The target was a predicted sensory transduction regulatory protein from Leptospira, or possibly one domain of it: MKDILIVEDNAIVAIHLRMFLEINGYKVVGKFAKGLEAISFIESRIPDLILMDIMLDDEINGIDIVRMIRAFTQVPVIFMSALTDQETFDQLEKLSNIKLAKKPFVEDTLLQMIQSVTNS

The starting design was a 92-residue minibinder: MNVFEKLKEYAEKYKDNPIIYKIYKKQLKELKELDEEYKLSPRILEYIEEFVDAIVEALKDKLSEEELKEDEIYAEGIIKSLKKIAAKENSQ

Predicted starting complex, target first:
Amino acid sequence: MKDILIVEDNAIVAIHLRMFLEINGYKVVGKFAKGLEAISFIESRIPDLILMDIMLDDEINGIDIVRMIRAFTQVPVIFMSALTDQETFDQLEKLSNIKLAKKPFVEDTLLQMIQSVTNS
Amino acid sequence: MNVFEKLKEYAEKYKDNPIIYKIYKKQLKELKELDEEYKLSPRILEYIEEFVDAIVEALKDKLSEEELKEDEIYAEGIIKSLKKIAAKENSQ
Repeated sequence: MKDILIVEDNAIVAIHLRMFLEINGYKVVGKFAKGLEAISFIESRIPDLILMDIMLDDEINGIDIVRMIRAFTQVPVIFMSALTDQETFDQLEKLSNIKLAKKPFVEDTLLQMIQSVTNS
Repeated sequence: MNVFEKLKEYAEKYKDNPIIYKIYKKQLKELKELDEEYKLSPRILEYIEEFVDAIVEALKDKLSEEELKEDEIYAEGIIKSLKKIAAKENSQ
């Protein structure tokens, strides 16, 4: 069973993701709306995958979080975003071991992406 | 207070806002149909309680139609997932 962390500030989206993952046999080990809380959790327990919203209602965004955790882990990250401008793509290209999923997510597409990065 | 009474209360609170009222009434209808069709486990009831709390929080302040549409899409997904879980548990 693979351990997945959710970082998402919309409570409806976060609950939907948790239910979707649990139905498909994944374990949700944490749900965080705040970037610093998520980083603190990851420092203590590295999950098998992080589902990360790029746009968080917080001082740091999802890209900032991944940039910071790359100092100590290469855990796969699937970013979720409704908007994909060139500046965002340029920032993502500088990060290792990431994928991008469009919001709102399509369940089968997201599941295939999760399976591709959690294969072990 | 159970989740149905909470939804009824908030629907009445927003009766003069037709967009928000309609969202609350829709969720109340969907969850009542779920409860009538299936025997709901404690796990499912916990999901439902969290879902209702999230809707109340999301709709608490005035929202744009775009923000409300996104919330509706995810709410529909949650109802669909609840039905899948309930059907699986009731078939065992």

The site centred on a target helix carrying the nonpolar Ala11, Ile12, Val13, Ile15, Met19, Phe20 and Ile23, along with His16, Arg18 and Glu22. Loop residues, including Asn10, Lys31, Pro104 and Phe105, bordered it. The binder faced this surface with its third and fourth helices.

All structures and binding outcomes here were computed, not measured. Each variant was made from the best design so far, called the reference, and compared with it.

## Position 73

The first mutation was isoleucine 73 to valine, in the binder's fourth helix, where Ile73 only grazed the target's Pro104. The variant was predicted to engage the target about as strongly as the reference did, and was set aside. Val73 made no lasting contact, so the original touch probably mattered little.

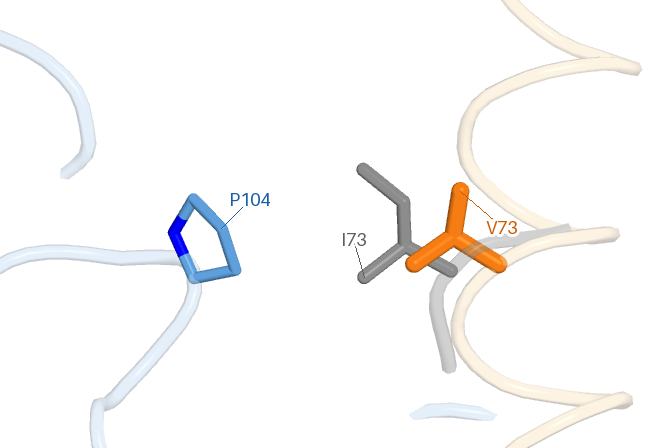
Isoleucine 73 to valine near Pro104, with the old side chain in gray, the new one in orange and the target in blue. Here and below, any dashes link polar atoms that lie close in one sampled model; a bond that most other predictions lack is treated as absent in the text.

## Position 81

Serine 81 to valine changed a fourth-helix residue that brushed the target's Met19, Ile23 and Glu107. The mutation produced essentially unaltered binding in the prediction, and Ser81 stayed. Valine did rest against Met19, but that small nonpolar contact was apparently not enough.

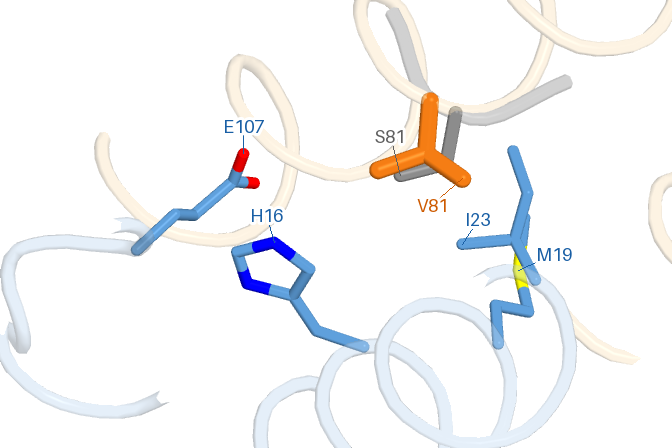
Serine 81 to valine, with the target's His16, Met19, Ile23 and Glu107.

## Position 50

Glutamate 50 to arginine reversed a third-helix charge that formed a salt bridge with the target's Arg18. This variant was the weaker predicted binder and was dropped. Arg50 leaned on the target's Ile15 but brought its positive charge close to Arg18, likely turning attraction into repulsion.

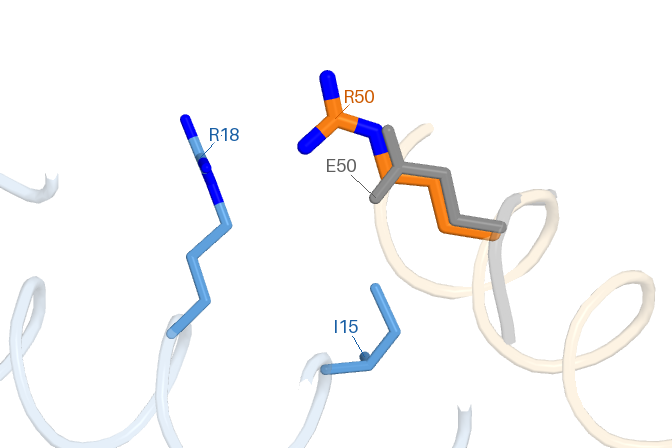
Glutamate 50 to arginine, with the target's Ile15 and Arg18.

## Position 77

Glycine 77 to serine added a side chain where the fourth helix lightly touched the target's His16. Computed binding strength seemed higher, and the variant became the reference.

The contacts did not explain the gain: Ser77 still only skimmed His16, and the binder's Tyr74 lost its packing against His16 and Phe105. Serine may have steadied the helix, since it is less flexible than glycine.

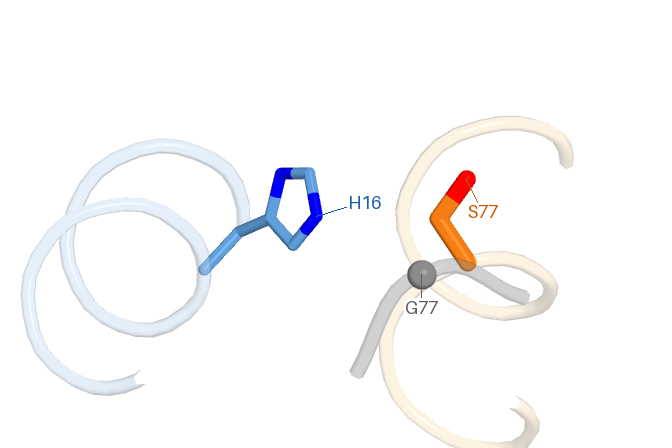
Glycine 77 to serine beside the target's His16.

## Position 47

Tyrosine 47 to methionine replaced a third-helix ring that lay against the target's Arg18 and Met19 and hydrogen-bonded to Glu22. The variant was predicted to engage the target far less strongly than the reference did, so Tyr47 stayed.

Met47 kept only the Met19 contact. Elsewhere, the binder's Tyr74 regained His16 and its Ile78 reached Ile15, without making up the loss. Tyrosine probably suited this spot because it offered both a broad face for packing and a hydroxyl for Glu22.

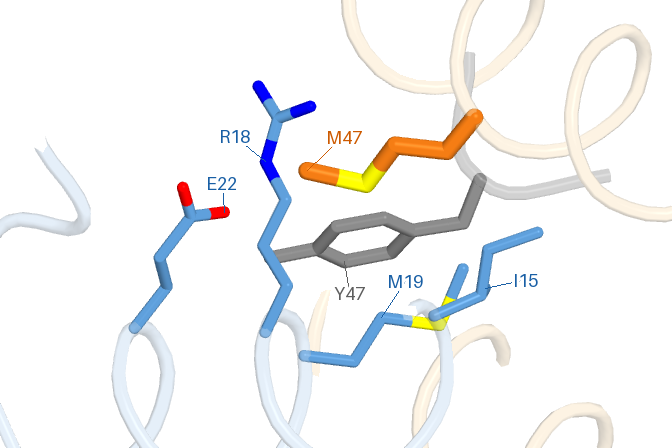
Tyrosine 47 to methionine, with the target's Ile15, Arg18, Met19 and Glu22.

## Position 74

Tyrosine 74 to histidine altered a fourth-helix residue that now sat against the target's Ile12 and Val13. It produced tighter predicted binding and was carried forward.

His74 nestled against Val13, His16 and Phe105 and hydrogen-bonded to His16, while the binder's Ile78 lost contact with Ile12. The smaller ring, with nitrogens able to donate or accept hydrogen bonds, likely fitted this partly polar spot better.

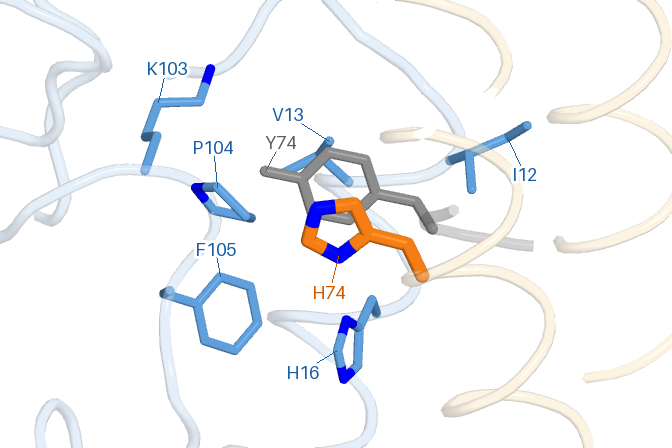
Tyrosine 74 to histidine among the target's Ile12, Val13, His16 and Phe105.

## Position 70

Glutamate 70 to isoleucine removed a fourth-helix charge in glancing contact with the target's Val13, Lys103 and Pro104. The variant was neither clearly stronger nor weaker in the model, and was not kept. Ile70 found no steady partner, which suggested that its nonpolar surface went unused.

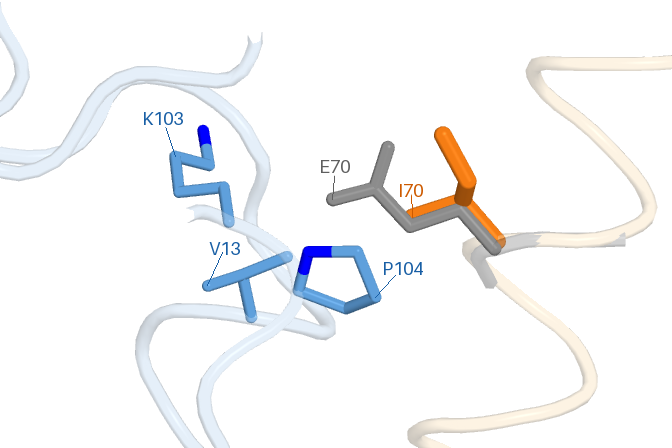
Glutamate 70 to isoleucine near the target's Val13, Lys103 and Pro104.

## Positions 37 and 60

This variant combined glutamate 37 to lysine, in the second helix, with lysine 60 to asparagine, in the third. Neither original residue held a contact with the target. Predicted binding strength seemed level with the reference, which stayed in place. The new residues also remained out of contact, and the binder's Glu57 lost its packing against Ala11 at no evident cost.

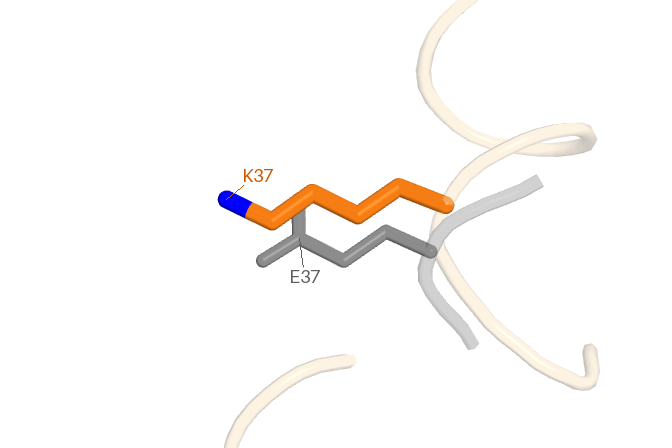
Glutamate 37 to lysine, with no target residue close enough to be drawn.

## Position 58

Alanine 58 to valine enlarged a third-helix residue already resting on the target's Ile12. The variant was predicted to engage the target more strongly, and it became the reference. Val58 kept the same partner, while the binder's Glu57 eased away from Ala11. The extra methyl groups plausibly made a snugger fit around Ile12.

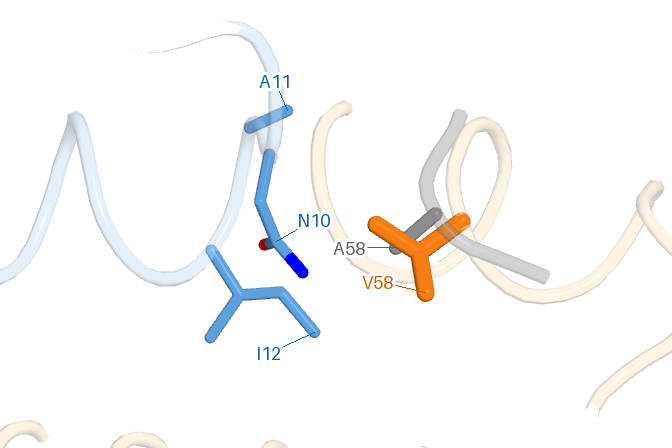
Alanine 58 to valine, with the target's Asn10, Ala11 and Ile12.

## Position 51

Phenylalanine 51 to tyrosine added a hydroxyl to a third-helix ring that just reached the target's Ile15. Modelled binding came out about the same, and Phe51 stayed. Tyr51 touched Ile15 just as faintly, and its hydroxyl apparently found no partner on the target.

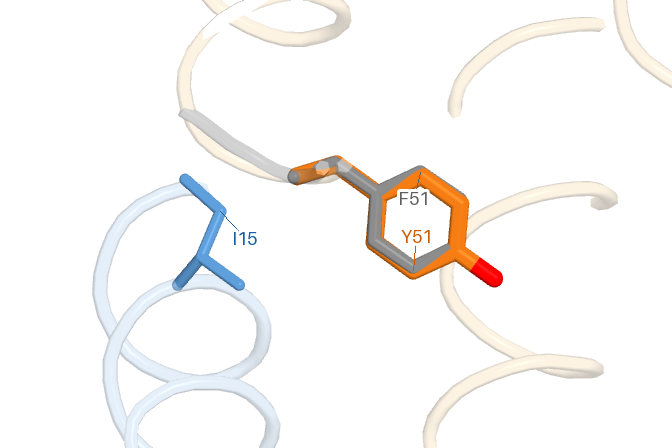
Phenylalanine 51 to tyrosine beside the target's Ile15.

## Positions 55 and 57

Isoleucine 55 to leucine came with glutamate 57 to glutamine, both in the third helix. The original residues brushed the target's Ile12 and Ala11, respectively. The variant was expected to be neither the stronger nor the weaker binder, and was set aside.

Gln57 remained marginal. The binder's Leu55, Phe51 and His74 closed in on Ile12 while its Asp71 lost that contact, so the packing may have been rearranged more than improved.

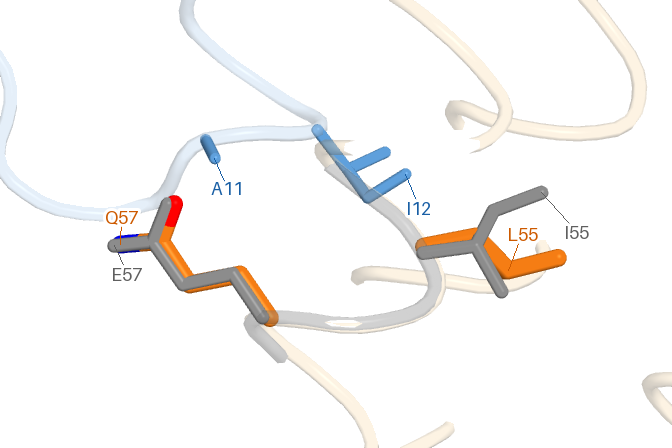
Isoleucine 55 to leucine and glutamate 57 to glutamine, with the target's Ala11 and Ile12.

## Position 82

Leucine 82 to asparagine put a polar amide where the fourth helix pressed on the target's Met19. Predicted binding strength seemed far lower, and Leu82 was retained. The variant could not be placed reliably on the target, so its contacts were unknown. Losing the nonpolar cover for Met19 was a likely cause, though the binder's own fold might also have suffered.

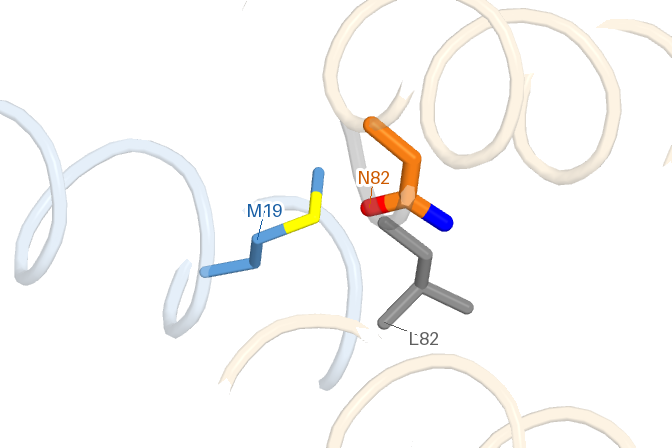
Leucine 82 to asparagine, with the target's Met19.

## Position 43

Arginine 43 to asparagine shortened a third-helix residue that grazed the target's Glu22 and Ile23. The variant engaged the target about as strongly in the prediction, and the reference stood. Asn43 made no steady contact, suggesting that the arginine had gained little from being near the oppositely charged Glu22.

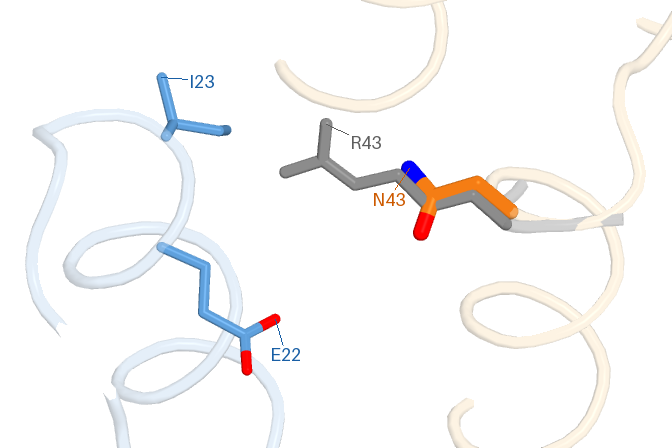
Arginine 43 to asparagine near the target's Glu22 and Ile23.

## Positions 75 and 81

Alanine 75 to valine was paired with serine 81 to leucine, both in the fourth helix. Ala75 had skimmed the target's Ile12, and Ser81 its Met19, Ile23 and Glu107. Together they produced tighter predicted binding, and both were carried forward.

Val75 settled against Ile12, Leu81 against Met19 and Phe20, and the binder's Lys84 against Ile23. Burying more nonpolar surface was the likely benefit. Leucine reached Phe20 where the earlier valine at 81 had not, but neither mutation was tested alone, so the credit could not be divided.

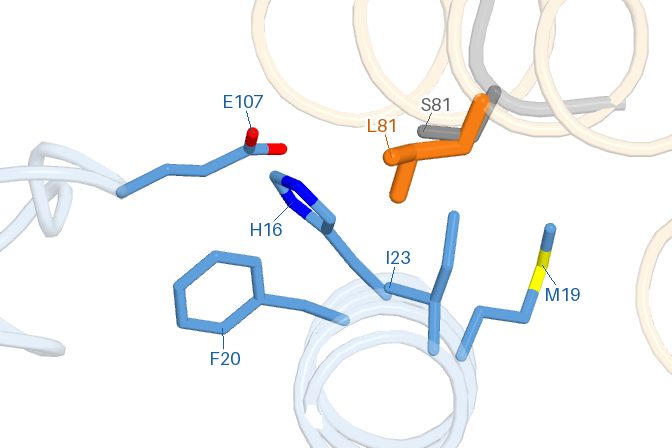
Serine 81 to leucine, with the target's Met19, Phe20 and Ile23.

## Positions 57 and 85

Glutamate 57 to aspartate, in the third helix, accompanied isoleucine 85 to methionine, in the fourth. Glu57 lightly touched the target's Ala11, and Ile85 lay against Ile23. The variant was no clearly stronger or weaker a binder in the model, and was not adopted. Both replacements kept their partners, though the binder's Lys84 slipped off Ile23. Similar chemistry probably did a similar job.

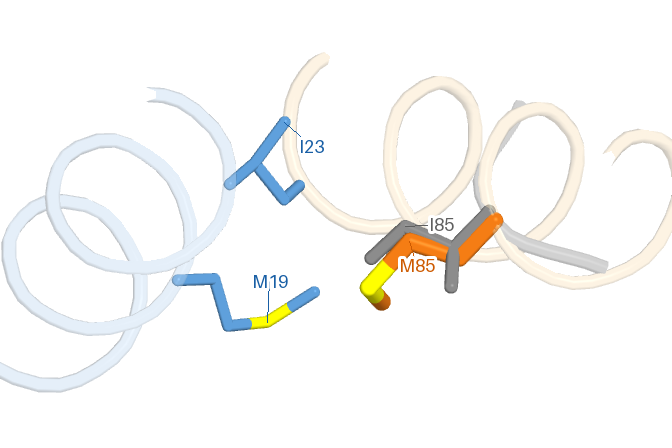
Isoleucine 85 to methionine, with the target's Met19 and Ile23.

## Position 54

Alanine 54 to aspartate introduced a charge where the third helix sat close against the target's Ala11 and Ile12. Computed binding strength seemed far lower, so Ala54 stayed.

Asp54 held Ala11 but lost Ile12. The binder also lost the salt bridges from Glu46 to Arg18 and from Glu50 to Lys31, along with Tyr47's packing against Arg18. A carboxylate is costly to bury against nonpolar residues, and it may have shifted the helix.

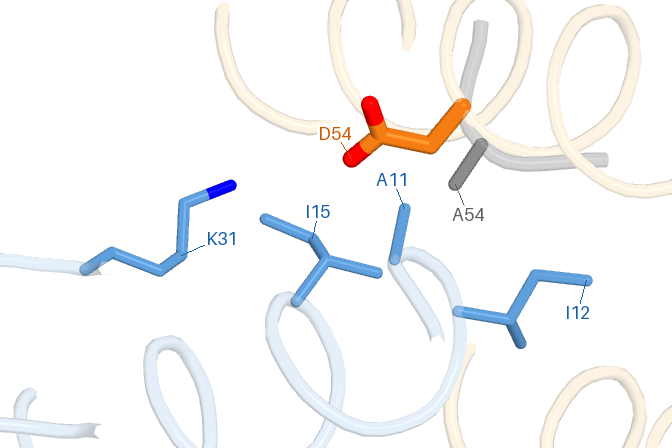
Alanine 54 to aspartate, with the target's Ala11, Ile12, Ile15 and Lys31.

## Position 78

Isoleucine 78 to valine trimmed a fourth-helix residue lying against the target's His16 and Met19. The variant was predicted to engage the target about as strongly as the reference did, and Ile78 stayed. Val78 kept the same partners, so the missing carbon was apparently dispensable.

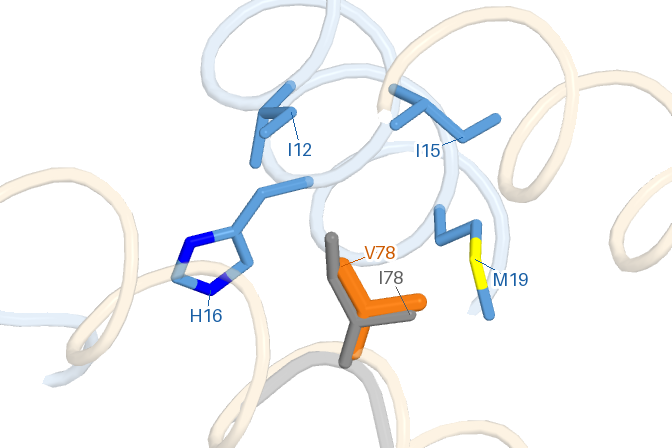
Isoleucine 78 to valine, with the target's Ile12, Ile15, His16 and Met19.

## The best design and what the target favored

The best design carried Val58, His74, Val75, Ser77 and Leu81: MNVFEKLKEYAEKYKDNPIIYKIYKKQLKELKELDEEYKLSPRILEYIEEFVDAIVEVLKDKLSEEELKEDEIHVESIIKLLKKIAAKENSQ

It was predicted to bind far better than the starting design, with a confidently modelled interface.

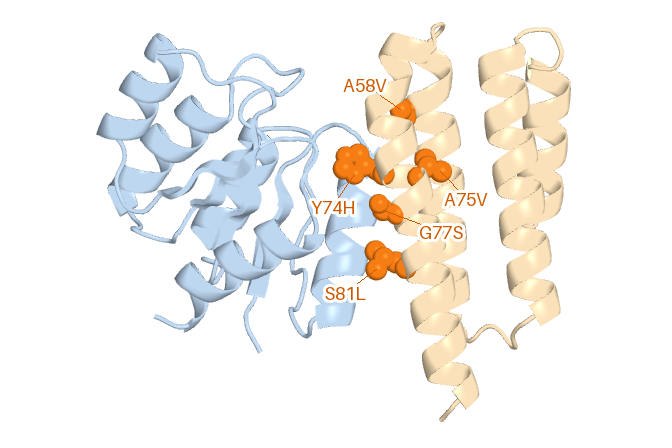
The final complex, with the target in pale blue, the binder in pale orange and the side chains that differ from the start as orange spheres.

The predictions favored nonpolar cover along the target's helix. Around Ala11 and Ile12, that meant a small alanine at binder position 54 and valine at 58. Against Met19, it meant leucine at 82 and either isoleucine or valine at 78. Valine at 75 and leucine at 81 helped as a pair, and Ile85 covered the target's Ile23.

Polar groups were favored mainly where they had partners: the binder's Tyr47 with Glu22, Glu50 with Arg18, and His74 with His16. Serine was also preferred to glycine at 77, while mutations at fringe positions such as 43, 70 and 73 made little difference. The changes to avoid, by these predictions, were a positive charge facing Arg18, loss of the tyrosine at 47, and charged or polar side chains in the nonpolar contacts at 54 and 82.